Scientist: How does a minibinder grip a surface where greasy side chains lie among polar groups and exposed backbone? The target is an HPr domain-containing protein: MIERSFRMTDPQGMHARPASAVVKVAKGFSSDLTLIAEDSVSLKNMMKILSQGIQPGTAFTVQASGEDESAAIQAIADVLKNEGLAEEA

The starting binder is: SIEEARKKVEKTLENALAIMEKSAKEGTLTAKVRKKLIRKLEEFAKADPKYKALADAIISEEKNAEKKSKEKAVEIARALQGGLRMLMNQ

Structure prediction before any mutation:
Amino acid sequence: MIERSFRMTDPQGMHARPASAVVKVAKGFSSDLTLIAEDSVSLKNMMKILSQGIQPGTAFTVQASGEDESAAIQAIADVLKNEGLAEEA
Amino acid sequence: SIEEARKKVEKTLENALAIMEKSAKEGTLTAKVRKKLIRKLEEFAKADPKYKALADAIISEEKNAEKKSKEKAVEIARALQGGLRMLMNQ
């Protein structure tokens, strides 16, 4: 299991369009991918991600656990950056 | 028909999210209204696989509504409304 931490930089927070992009990437991997904010939710469940209400400027953590965990967490970091959604903290 | 049943599910979810957003902006729902909303949504969680995750998210949010700031509750309601629109366009 590995983890990386991020800070939300999108002024709209975790809204549906970028959340959909993150979920699409997450579903490409067999690893368990967990978003940790106030609660822990799967990065493969779009509606649970949207329900976190992660506001601009706040921190969250991504955990990856599985055979492809290193590739998975890097791909999540890349999509977060490419969407302008978050930067690594 | 299947299409008519799905439109009713979509309308119910739209109404539930509108109620949730309004409640977040103006104050908490009464316990009676919240109970009725949750009961109806729990029935829908089994009714349409396309919308099950959204129904579950609304139910979970309503059960935890008093633990969140007004601003956060409004953002969650609006994010889930965006989620509904994306599902309807699939």

Colleague: We can compare mutations in the binder. Every structure and outcome is computed, and none is confirmed by experiment.

Scientist: How do L to H at position 54 and A to V at position 79 alter recognition? Binder L54, in helix 3, touches target M47, and A79, in helix 4, touches target L50.

Colleague: Predicted recognition worsens sharply, with no reliable bound arrangement. Histidine may be too polar, or valine too bulky, but their effects can't be separated.

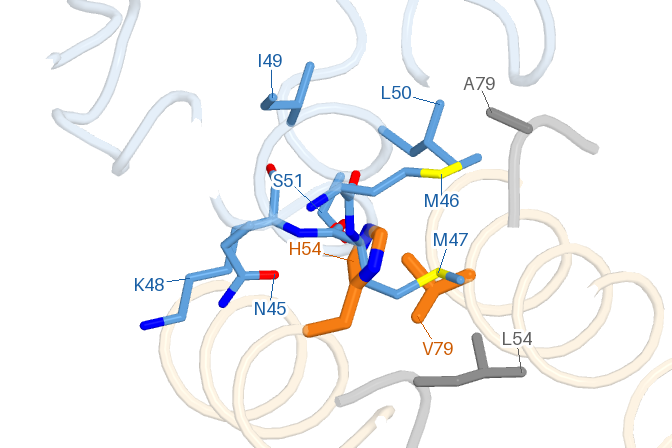
Mutations at binder positions 54 and 79 are overlaid on the earlier pose near target M47 and L50, with old side chains gray, new ones orange and target residues blue. Dashes in these pictures mark polar contacts in a single prediction; the text goes by what most predictions agree on, which may be fewer bonds.

Scientist: Is I to K at position 76 harmful or helpful? That helix 4 isoleucine rests against target S51, Q52 and G53.

Colleague: Very harmful, apparently: the prediction finds no convincing placement. Burying a charge there is probably costly.

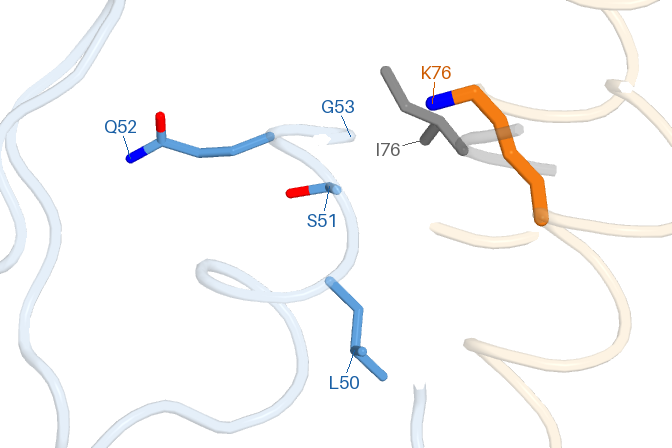
I to K at position 76 is shown beside target S51, Q52 and G53.

Scientist: Binder K72, in helix 4, forms a salt bridge with target E38 and touches G53. Does K to R at position 72 affect binding at all?

Colleague: Yes, it greatly weakens predicted binding, leaving the pose uncertain. The charge is conserved, so arginine's broader tip may fit poorly in this design.

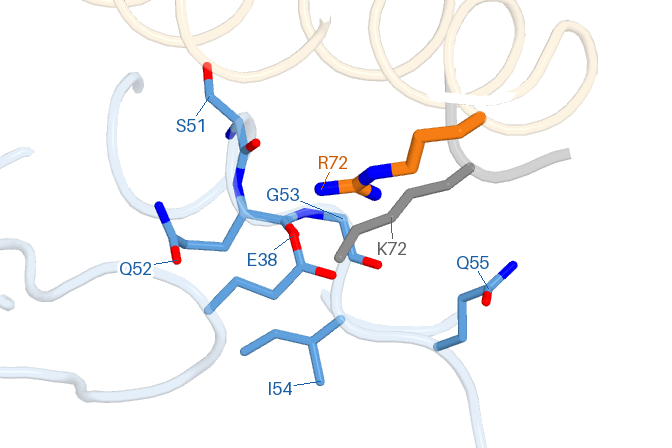
K to R at position 72 is overlaid on the earlier pose near target E38 and G53.

Scientist: How does A to D at position 53, where helix 3 meets target M47, change recognition?

Colleague: Predicted recognition improves greatly, making this the current lead. Aspartate still touches M47, so the contacts don't explain the gain, though nearby target N45 may suit a polar neighbour.

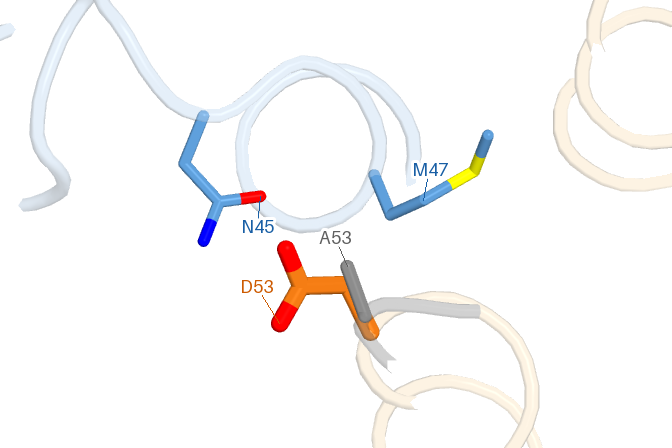
A to D at position 53 is shown with target N45 and M47.

Scientist: Binder K72 now also hydrogen-bonds to the backbone of target Q52. Does K to R at position 72 help or harm here?

Colleague: It is predicted to do severe harm, again without a dependable pose. The new aspartate apparently can't compensate.

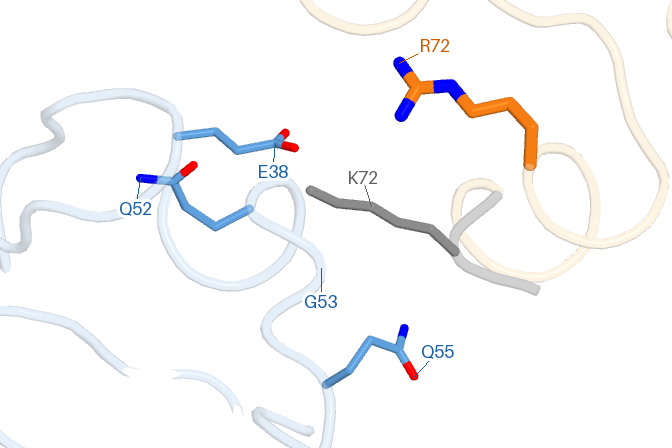
K to R at position 72 is overlaid on the earlier pose near target E38 and Q52.

Scientist: Does I to Q at position 76 do anything? Here the isoleucine contacts target S51 and G53.

Colleague: Yes, expected binding weakens drastically, and no clear docking emerges. Glutamine is uncharged, so the problem it shares with lysine may be losing isoleucine's shape and nonpolar surface.

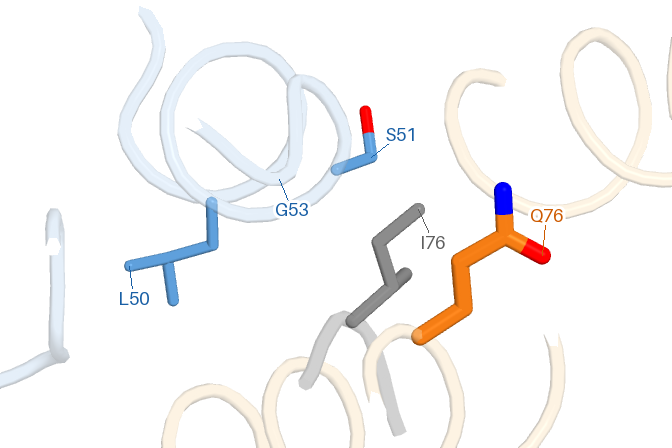
I to Q at position 76 is overlaid on the earlier pose near target S51 and G53.

Scientist: What does E to F at position 75 do to recognition? That helix 4 glutamate leans on target Q55.

Colleague: Modelled recognition improves, and this becomes the current lead. Phenylalanine keeps Q55 and adds target G13, G53 and I54. Glycines leave backbone accessible, which probably suits a flat ring.

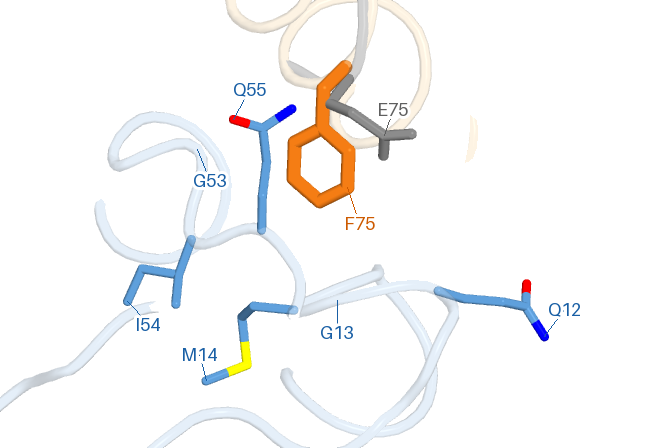
E to F at position 75 is shown among target G13, G53, I54 and Q55.

Scientist: Are D to A at position 53, beside target M47, and A to Q at position 79, against target L50, harmful or helpful together?

Colleague: Harmful, the prediction suggests. Both contacts persist, and glutamine touches target H15 and hydrogen-bonds to the backbone of Q12 and M14, but binder F75 loses target G13. Removing the aspartate could account for the decline, so glutamine's own effect is unclear.

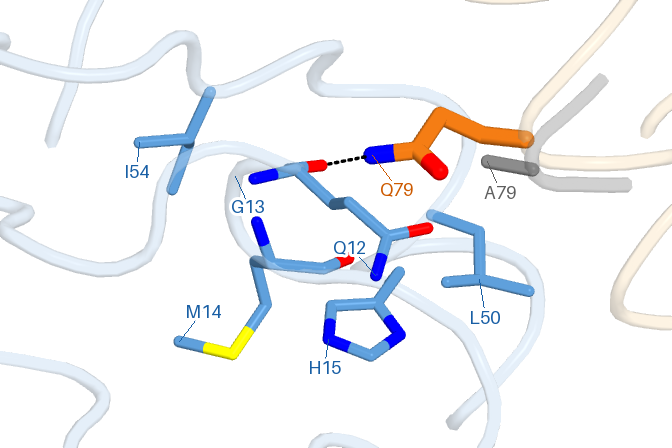
A to Q at position 79 is shown near target Q12, M14, H15 and L50.

Scientist: Does I to L at position 76, facing target S51 and G53, matter to binding?

Colleague: Yes, predicted binding is far weaker. Leucine keeps both contacts and binder D53 gains a hydrogen bond to target N45, but binder A79 loses target L50. Since leucine is similarly greasy, isoleucine's branching near the backbone probably matters.

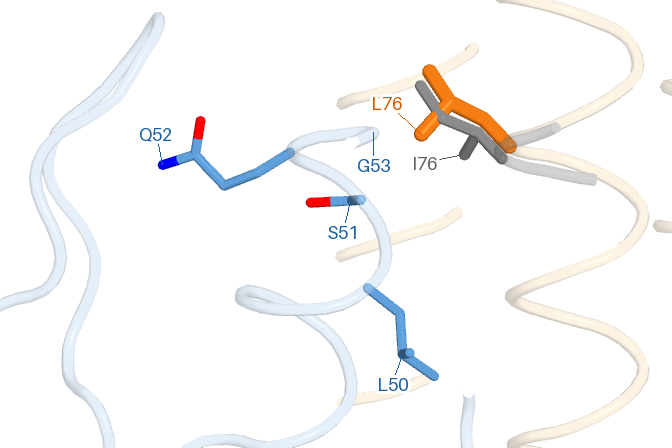
I to L at position 76 is shown with target L50, S51 and G53.

Scientist: How do F to V at position 44, in helix 2, and A to L at position 73, in helix 4, affect recognition? Neither original residue consistently touches the target.

Colleague: Computed recognition improves, and both join the current lead. Neither new residue makes lasting target contact, and binder M86 loses target M46, so the contacts offer no explanation. One or both may adjust the binder's internal packing.

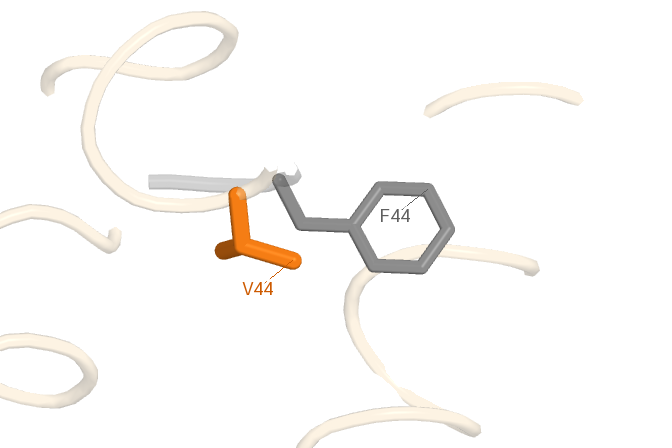
F to V at position 44 is shown with no target residue close enough to draw.

Scientist: In helix 4, binder L80 touches target M47 and L50, and binder L87 touches M47. Do L to S at position 80 and L to M at position 87 help or hurt?

Colleague: They hurt badly in the prediction, which yields no trustworthy complex. Small, polar serine plausibly removes hydrophobic cover, although methionine may contribute.

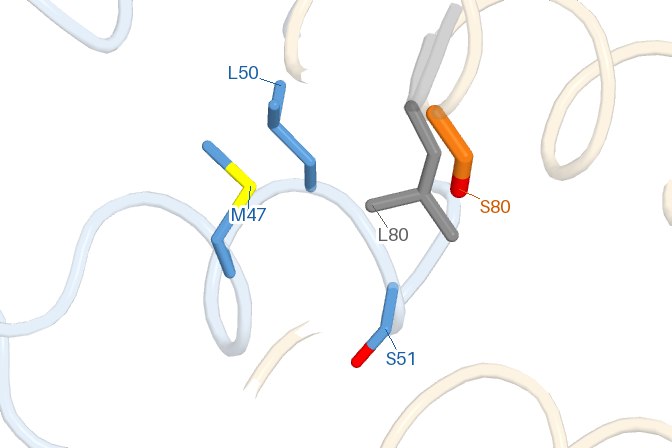
L to S at position 80 is shown near target M47, L50 and S51.

Scientist: Does E to V at position 61 change binding at all? This helix 3 glutamate only grazes target S51.

Colleague: Yes, it strengthens predicted binding and enters the current lead. Valine settles against S51, perhaps fitting better as a compact, nonpolar group. Binder K68 gains a salt bridge to target E38 and binder M86 regains target M46, while binder K72 loses its backbone hydrogen bond to target Q52.

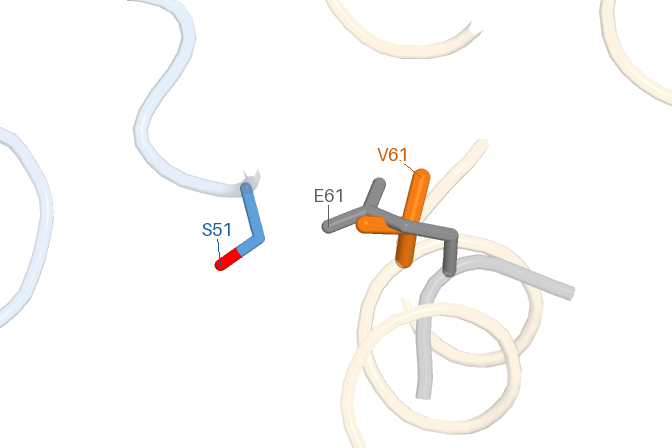
E to V at position 61 is shown beside target S51.

Scientist: How does recognition respond to V to S at position 61 with G to A at position 82? The valine sits against target S51, and the helix 4 glycine skims target A16.

Colleague: Predicted recognition worsens. Serine hardly reaches S51, and alanine still only brushes A16. Lost valine packing is a likely cause, though it isn't isolated.

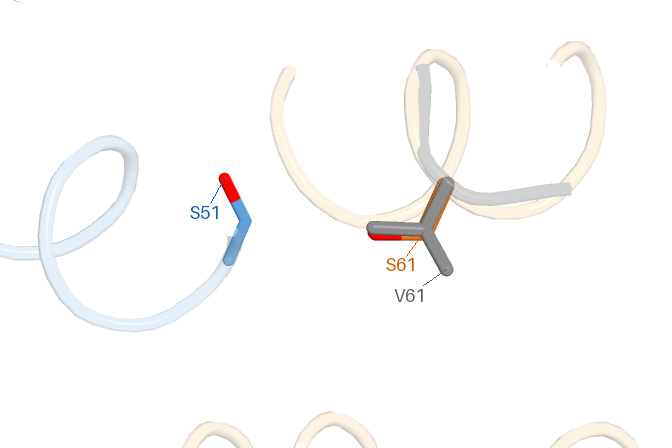
V to S at position 61 is shown beside target S51.

Scientist: Is A to I at position 79 with G to Y at position 83 helpful or harmful? The alanine contacts target L50, and the glycine, a turn along, lightly touches target A16, M46, M47 and L50.

Colleague: Harmful, going by the prediction. Tyrosine presses on those residues, isoleucine adds target H15, and binder K72 and F75 gain contacts. However, binder V61, K68 and L80 lose target S51, E38 and M47, respectively. The added bulk may shift the binder.

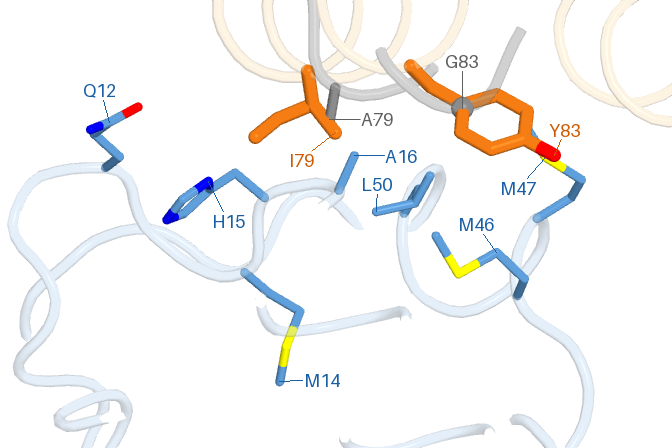
A to I at position 79 and G to Y at position 83 are shown near target H15, A16, M46, M47 and L50.

Scientist: Does L to F at position 54, where leucine meets target M47, make any difference?

Colleague: Yes, modelled binding weakens. Phenylalanine touches M47, but binder D53 and L80 no longer do, suggesting that the ring disrupts their shared fit around it.

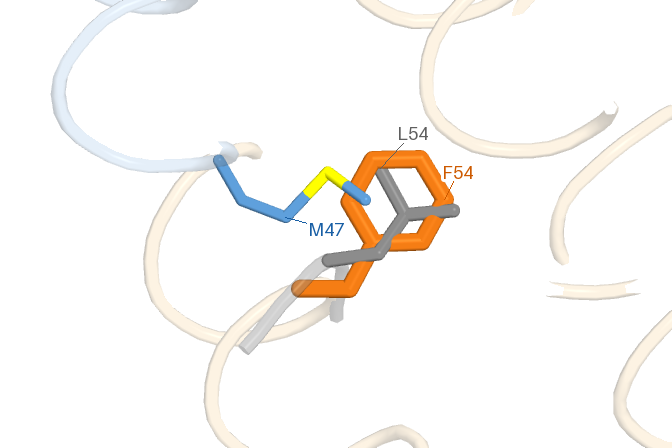
L to F at position 54 is shown against target M47.

Scientist: How does K to R at position 72 alter recognition in the current lead, where lysine pairs with target E38 and touches G53?

Colleague: Predicted recognition is essentially unchanged, so lysine stays. Arginine lies against E38, keeps the salt bridge and hydrogen-bonds to the backbone of target Q52, while binder F75 gains target Q12. The intervening mutations may let this interface accommodate a shape that earlier designs couldn't.

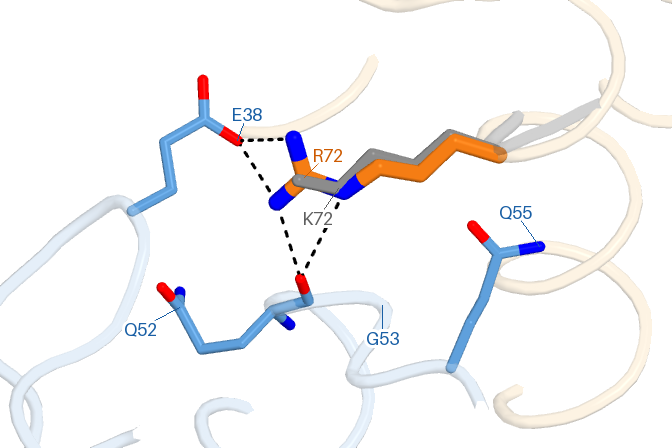
K to R at position 72 is shown with target E38, Q52 and G53.

Scientist: Which design comes out best overall?

Colleague: The current lead, carrying V44, D53, V61, L73 and F75. Its interface is confidently modelled, and it is predicted to bind far better than the start: SIEEARKKVEKTLENALAIMEKSAKEGTLTAKVRKKLIRKLEEVAKADPKYKDLADAIISVEKNAEKKSKEKLVFIARALQGGLRMLMNQ

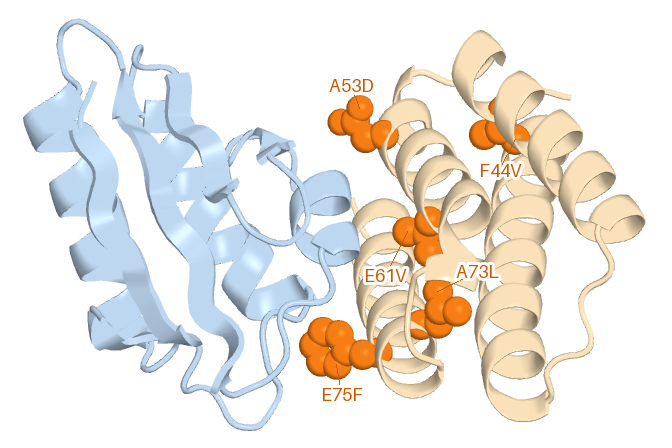
The final complex shows the target in pale blue, the binder in pale orange and side chains differing from the start as orange spheres.

Scientist: So what does this target want from a binder?

Colleague: The predictions favor fitted nonpolar packing: binder L54, A57, L80 and L87 around target M47, binder A79 and L80 on target L50, and binder M86 against target A16, S20 and M46. Target S51 suits the branched binder residues V61 and I76. Around that core, they favor binder D53 near target N45, an aromatic ring at position 75 across target G13 and G53, and binder K68 and K72 pairing with target E38. Away from the interface, binder V44 and L73 are favored as a pair.

They argue against replacing binder I76, even with leucine, or putting a ring at position 54. Paired mutations suggest, less firmly, avoiding bulk at 79 and 83 and serine at 61 or 80. Arginine at 72 is at best neutral, so even a conservative mutation needs judging in its own background.